Client: The target is a Restriction endonuclease type IV Mrr domain-containing protein from Bacillales.

Target sequence: MIDWGKIDARNFEKFVYYSLGFEGFRNLQWMGKGGGDAGRDIVATTYEELPFNLGYERDWIFQCKKWKRMPSQNVIFNEISKAAQHHPDFWVLVIPVDPTAGMIDFFKRIEINYNFKTILFPLSSIESIVYKYPDLKHVLENGNLPDRGDEYA

Starting minibinder: SPLDEAVNAHLDRLDELNREYRASGGDPRVWRRIERERAEGMAAISALKARLKAENGGKDPDEEANAYDN

This is the structural model for those sequences.
């Protein structure tokens, strides 16, 4: 169990950055390193292959909020509105809180009414990716990957 | 809150327009109205948030309530 009150918000952003690297996202950029950018903490791309070499890149924005509770709809809407100016394909909220049914429904309403997909990456998803890549817990706690040295030492 | 009400009203309006768009079989005039109202609604809500933040001493009351103390 992670004590989120003791986790530095900057290390939370680094955790997301390293998580995306492990998952194979391309062209990762940590915008929050210099204090953030209008609605973007981390940007990245994925490549979607199509027949006849007609593949294309998809643009992702990740917004990281190390908060103790799920924010209200207006807060989410404001973050989405900032991100919309960058015309992403995917907008992801990464937050160590699990959503209510109302917030899940809210994300679906946004997706229906806007031209990009909105994704919630909540506490359960964060715990799942830490289980998949245990080194990420070290990133959360210390701000870097562990020095692995000799694995059998 | 006034912001939550404004957001919900905006989305209710967009839901209406999307129903009209589907019923029309994809009429591009309805689609252009959706695009316009999407932009106008976002701008109006942003302006309301800025005014309410200014009335709260320059602080976002929602951010204060949600954040850890560090």
């Amino acid at each position: 169990m992670i004590d989120w009150g003791k986790i530095d918000a900057r290390n939370f952003e680094k955790f997301v950055y390293y998580s995306l690297g492990f998952e194979g996202f391309r062209n990762l950029q940590w915008m929050g390193k210099g204090g953030g950018d209008a609605g973007r903490d981390i940007v990245a791309t994925t490549y979607e292959e199509l027949p006849f070499n007609l593949g294309y890149e998809r643009d992702w924005i990740f917004q990281c909020k190390k908060w103790k509770r799920m924010p209200s709809q207006n807060v989410i809407f404001n973050e989405i509105s900032k991100a919309a100016q960058h015309h992403p394909d995917f907008w992801v909220l990464v937050i160590p809180v699990d959503p209510t049914a109302g917030m899940i429904d809210f994300f679906k309403r946004i997706e229906i009414n806007y031209n990009f997909k909105t994704i919630l990456f909540p506490l359960s998803s964060i715990e799942s990716i830490v289980y998949k890549y245990p080194d990420l817990k070290h990133v959360l706690e210390n701000g870097n990957l562990p020095d692995r040295g000799d694995e059998y030492a | 809150s006034p912001l939550d009400e404004a957001v919900n009203a905006h989305l209710d309006r967009l839901d209406e327009l999307n129903r009209e768009y589907r019923a029309s079989g994809g009429d591009p005039r309805v689609w252009r109205r959706i695009e316009r109202e999407r932009a106008e609604g976002m701008a109006a809500i942003s302006a309301l948030k800025a005014r309410l933040k200014a009335e709260n001493g320059g602080k976002d009351p929602d951010e204060e309530a949600n954040a850890y103390d560090n």

Consultant: All structures and binding effects here are predictions from modelled interfaces, not measurements.

Client: What does the binder replacement N66A do?

Consultant: It brings a large predicted gain and becomes the running best. In helix 3, N66 rests against target W67, R69 and P71, with a backbone hydrogen bond to K68. Alanine keeps the W67, P71 and K68 contacts and bonds backbone to backbone with R69. The smaller side chain may let the main chains pair more closely.

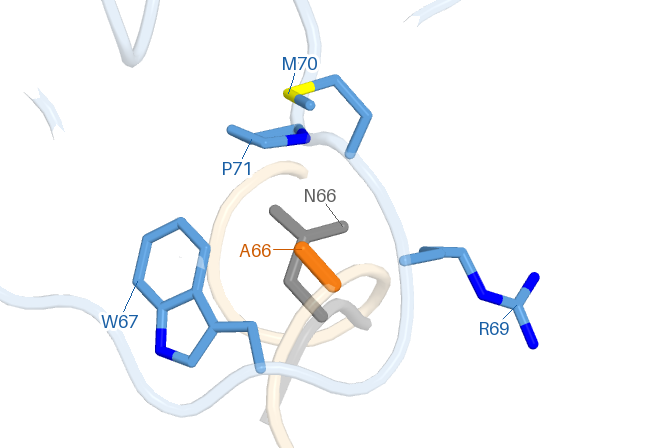
N66A beside target W67, R69 and P71, with the old side chain gray, the new one orange and target residues blue. In every panel, a dashed line is a polar contact in that particular model; the text counts only contacts that most of the models share.

Client: What about W31E with R36L?

Consultant: Predicted affinity rises, so both join the running best. These helix 2 positions have no steady contact with the target before or after. The contacts therefore don't explain the gain, and neither replacement can be credited alone.

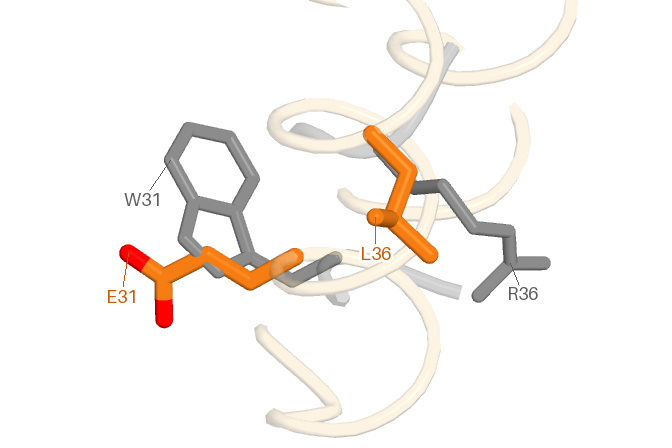
W31E and R36L, with no target residue close enough to draw.

Client: How does L3T with L11Y fare?

Consultant: Computed binding goes down sharply. In helix 1, position 3 touches target N74 either way. L11 nestles against target F106, R109 and I110; tyrosine also reaches F77 and N113, but binder H10 and L14 lose their hold on target Y114. The larger ring may displace its neighbours, though its effect isn't isolated.

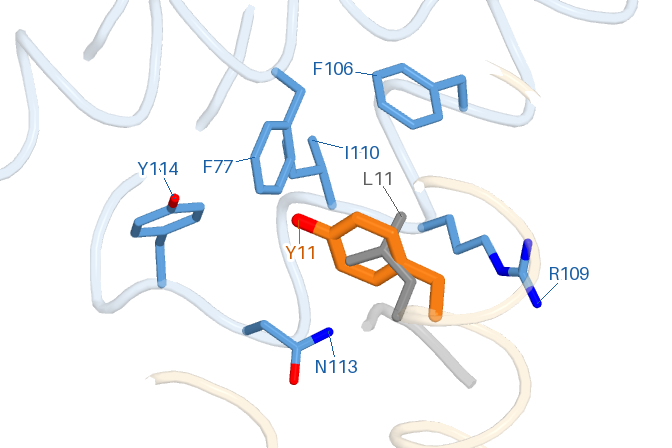
L11Y among target F77, F106, R109, I110, N113 and Y114.

Client: And N8Q?

Consultant: Predicted affinity is about the same, so the running best keeps N8. Both amides hydrogen-bond from helix 1 to target R109, and glutamine's extra length finds no new partner in this mutant.

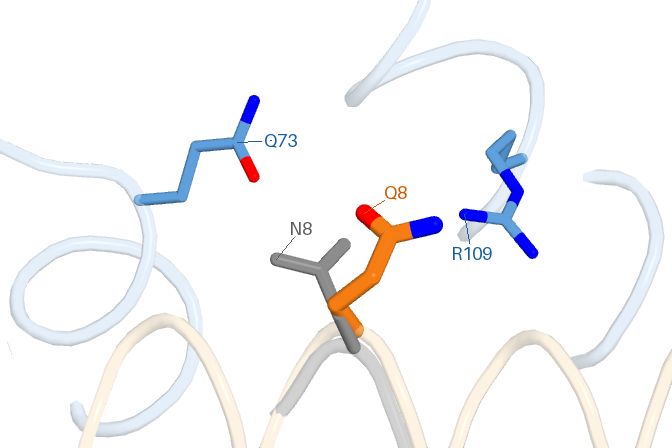
N8Q near target Q73 and R109.

Client: What happens with L11W and K49R?

Consultant: This mutant is far less likely to bind, by the model. Binder L11 lies against target F106, R109 and I110, and binder K49 against target N78, but the mutant cannot be placed reliably, so its contacts are unknown. Tryptophan may be too bulky for leucine's site.

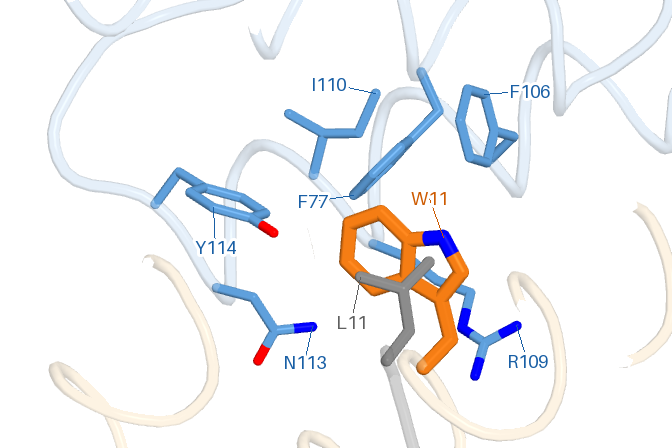
L11W with target F77, F106, R109 and I110.

Client: Does N70Q change anything?

Consultant: The predicted effect is neutral, and the replacement is not kept. This is the binder's terminal residue, where neither amide makes lasting contact with the target.

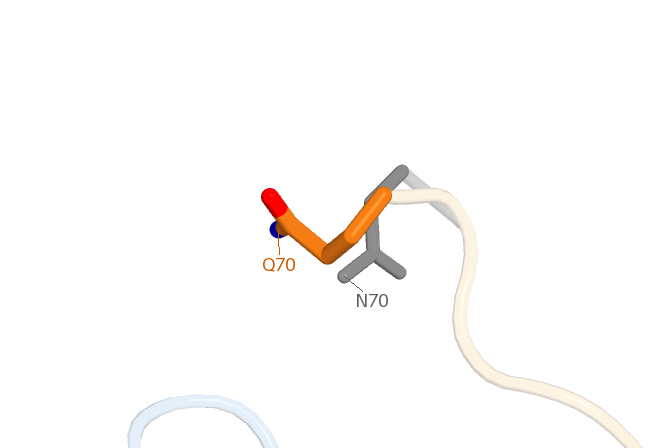
N70Q, with no target residue near enough to show.

Client: What of M42L with A65Y?

Consultant: The pair gives a large predicted loss. In helix 2, M42 spans target F77, S81 and Y114, whereas the shorter, branched leucine misses S81. In helix 3, tyrosine leans on target P71 and V75 but gives up alanine's backbone hydrogen bond to R69. Either lost contact could matter more than the added packing.

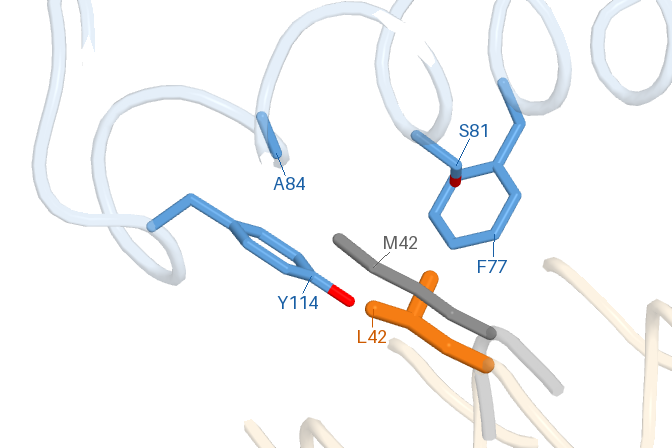
M42L facing target F77, S81, A84 and Y114.

Client: How about R38W, A66N and Y68W together?

Consultant: Predicted affinity falls steeply. Binder W38 gains packing against target F77 and N113 but lacks arginine's hydrogen bond to the N113 backbone. Binder W68 keeps tyrosine's contacts and adds a bond to the backbone of target K66. A66N undoes the earlier favorable replacement and loses the backbone pairing with target R69, so it plausibly contributes.

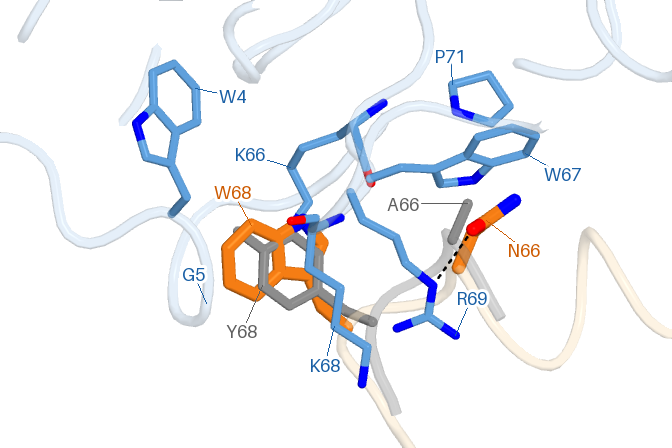
Y68W and A66N near target W4, K66, W67, K68 and R69.

Client: And R29E?

Consultant: Computed binding holds level, and the running best is unchanged. Neither side chain at this helix 2 position engages the target steadily, which may be why reversing the charge matters so little.

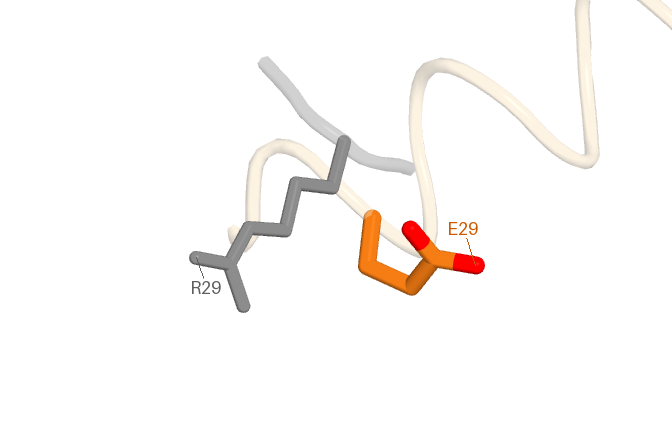
R29E, with no target residue within drawing range.

Client: What do N8Q, K49R and K59R do in combination?

Consultant: The predicted effect is positive, and this mutant becomes the running best. Binder Q8 now hydrogen-bonds to target Q73 as well as R109. In helix 2, R49 keeps lysine's packing against target N78 and adds a hydrogen bond to N74, a good partner for its guanidinium group. Loop position 59 stays out of the interface. Since N8Q alone is neutral, K49R or the combination may be responsible, but no mutant separates them.

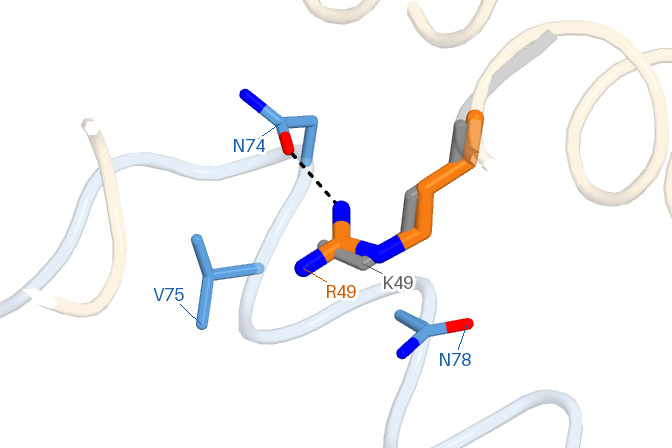
K49R beside target N74, V75 and N78.

Client: What does R38H do?

Consultant: It causes a large predicted loss. In the running best, R38 on helix 2 lies against target Y114 and hydrogen-bonds to N115 and the N113 backbone. Histidine preserves all but the N115 bond, suggesting that arginine's reach, or perhaps its charge, matters along this target loop.

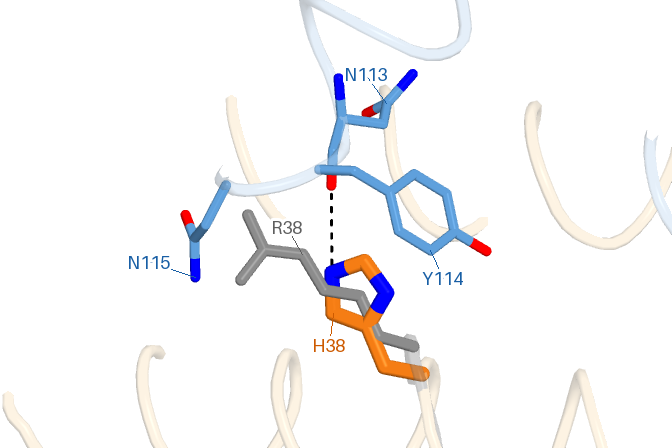
R38H next to target N113, Y114 and N115.

Client: How does V7N compare?

Consultant: Computed binding drops a long way. From helix 1, valine fits against target N74, F77 and F106. Asparagine retains only F77 and bonds to N78, while binder D4 and R49 lose hydrogen bonds to target N74. A polar amide probably suits this aromatic patch poorly and unsettles the contacts around it.

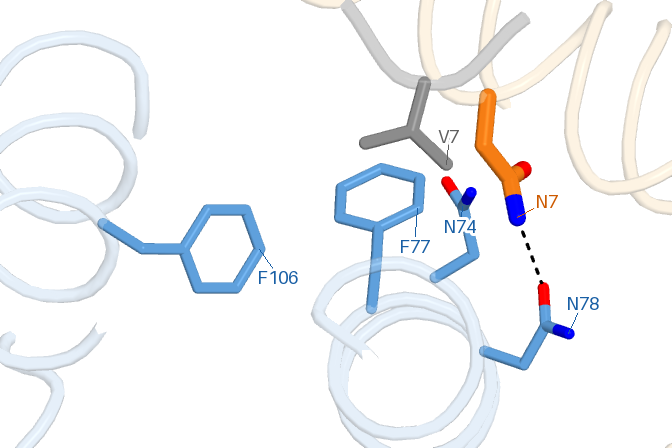
V7N among target N74, F77, N78 and F106.

Client: And L14Q?

Consultant: The predicted effect is negative. L14 in helix 1 sits against target N113 and Y114, while glutamine only grazes I112 and N113. The hydrogen bond from binder H10 also shifts from target Y114 to N113. Leucine's nonpolar surface seems the better match for the tyrosine ring.

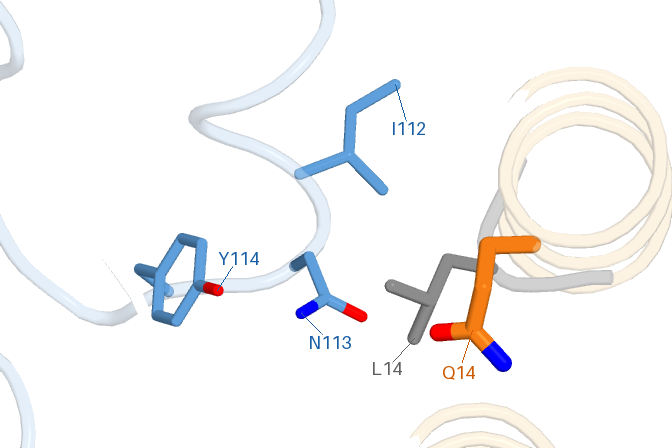
L14Q by target I112, N113 and Y114.

Client: What happens with L11G?

Consultant: Predicted affinity falls sharply. Glycine has no side chain to fill leucine's place against target F106, R109 and I110, and merely brushes R109 and N113. Binder Q8 also loses its bonds to target Q73 and R109. As a lone replacement, this points to leucine's packing as an anchor for nearby polar contacts.

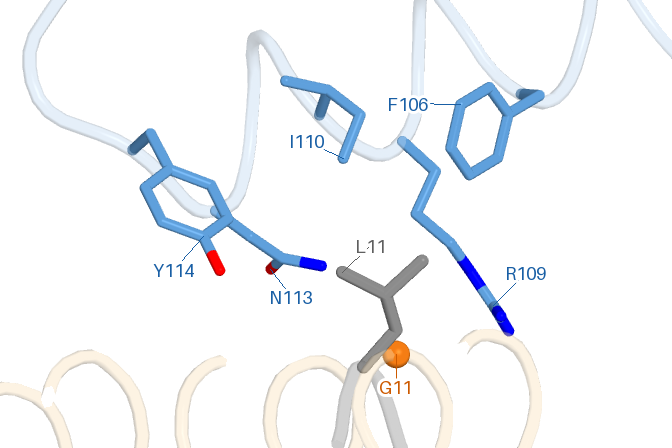
L11G opposite target F106, R109, I110 and N113.

Client: What about D12G, D15N and D62N?

Consultant: By the model, the mutant is much less likely to bind. D12 and D15 in helix 1 both form salt bridges with target R109, and these vanish, although binder N15 still bonds to target N113. In helix 3, N62 loses aspartate's hydrogen bond to target N74. Removing the charges that complement R109 is a likely cause, though not an isolated one.

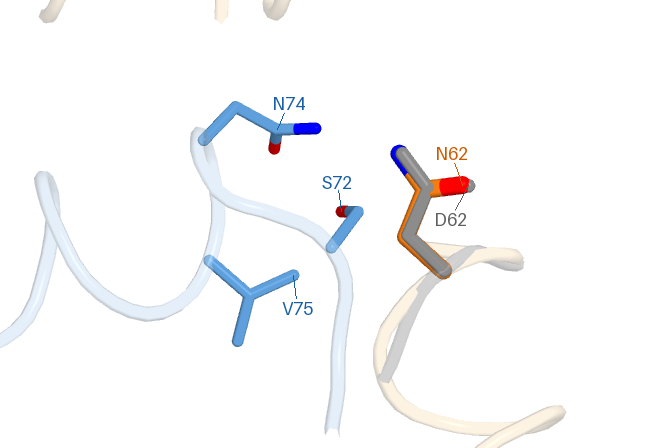
D62N near target S72, N74 and V75.

Client: How does L14P with R49A fare?

Consultant: The predicted loss is large. The mutant has no dependable modelled position to compare with L14's contacts at target N113 and Y114, or R49's at target N74 and N78. Proline may distort helix 1, and alanine cannot supply arginine's side-chain hydrogen bond.

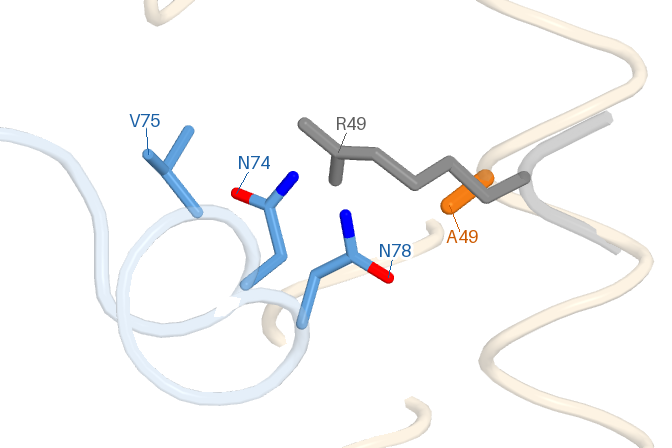
R49A with target N74, V75 and N78.

Client: And R38M?

Consultant: Computed binding goes down. Methionine still rests on target Y114 but cannot make arginine's hydrogen bonds to N113 and N115, so a long side chain alone seems insufficient. The contacts don't explain why histidine, which keeps the N113 bond, fares worse.

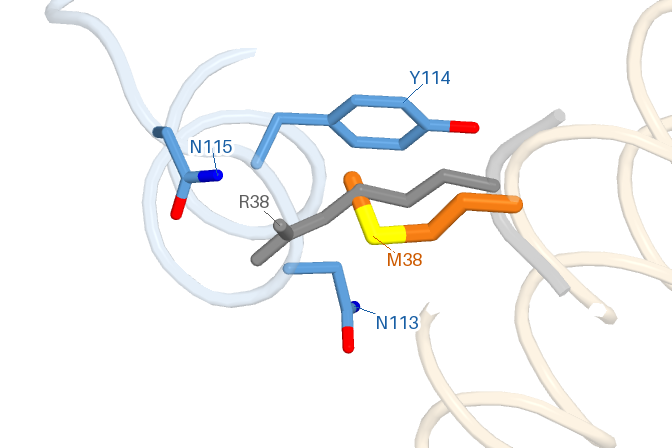
R38M alongside target N113, Y114 and N115.

Client: What do Q8M and L11Q do together?

Consultant: Their predicted effect is strongly negative. Binder M8 only skims target Q73 and R109, where glutamine makes hydrogen bonds. Binder Q11 trades leucine's packing against target F106, R109 and I110 for a bond to N113. Each seems mismatched, one being nonpolar at a polar site and the other polar at a largely hydrophobic one.

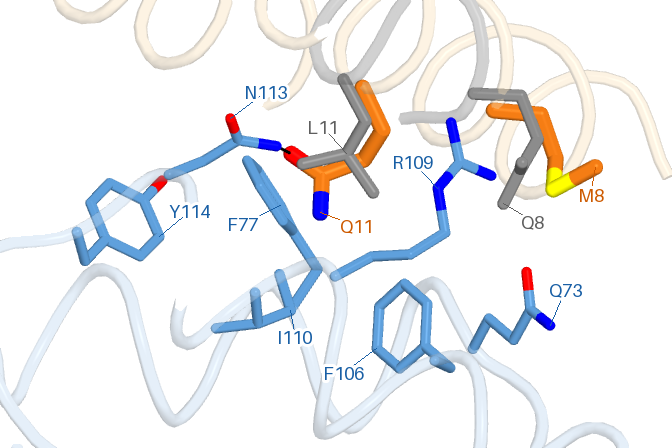
L11Q and Q8M near target Q73, F106, R109, I110 and N113.

Client: How about L14E with A66S?

Consultant: Predicted affinity falls a long way. Binder S66 keeps alanine's contacts. Binder E14 still touches target N113 but loses Y114, as do binder H10 and M42. That resembles L14Q and suggests a charge is unwelcome beside the ring, though serine may contribute too.

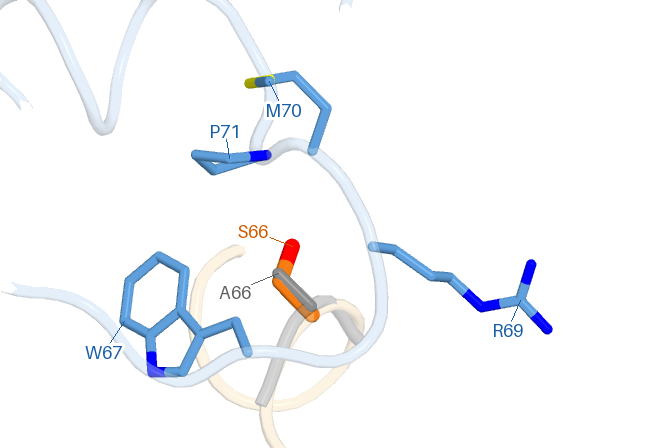
A66S beside target W67, R69 and P71.

Client: Which design is best overall?

Consultant: The one carrying N8Q, W31E, R36L, K49R, K59R and N66A. It shows a large predicted gain over the start, and its interface is modelled with confidence.

Final sequence: SPLDEAVQAHLDRLDELNREYRASGGDPRVERRIELERAEGMAAISALRARLKAENGGRDPDEEAAAYDN

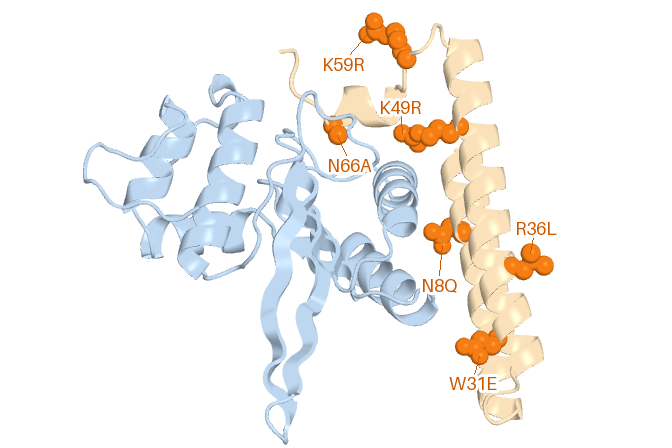
The whole final complex, with the target pale blue, the binder pale orange and side chains that differ from the start as orange spheres.

Client: What does this target want from a binder?

Consultant: The predictions favor a closely fitted nonpolar core, with binder V7, L11, L14 and M42 covering target F77, F106, I110 and Y114. Leucine appears to be the size for position 11, since every mutant with something larger, smaller or more polar there fares far worse, though only glycine is tested alone.

Around that core, they favor complementary polar groups: acidic binder D12 and D15 for target R109, arginine at 38 for target N113 to N115, and, on joint evidence, glutamine at 8 and arginine at 49 for target Q73 and N74. At binder position 66, a small alanine suits backbone pairing with target K68 and R69.

They argue against polar side chains in the core, proline within helix 1, removing the acids that face the target, and adding bulk at the cost of backbone hydrogen bonds.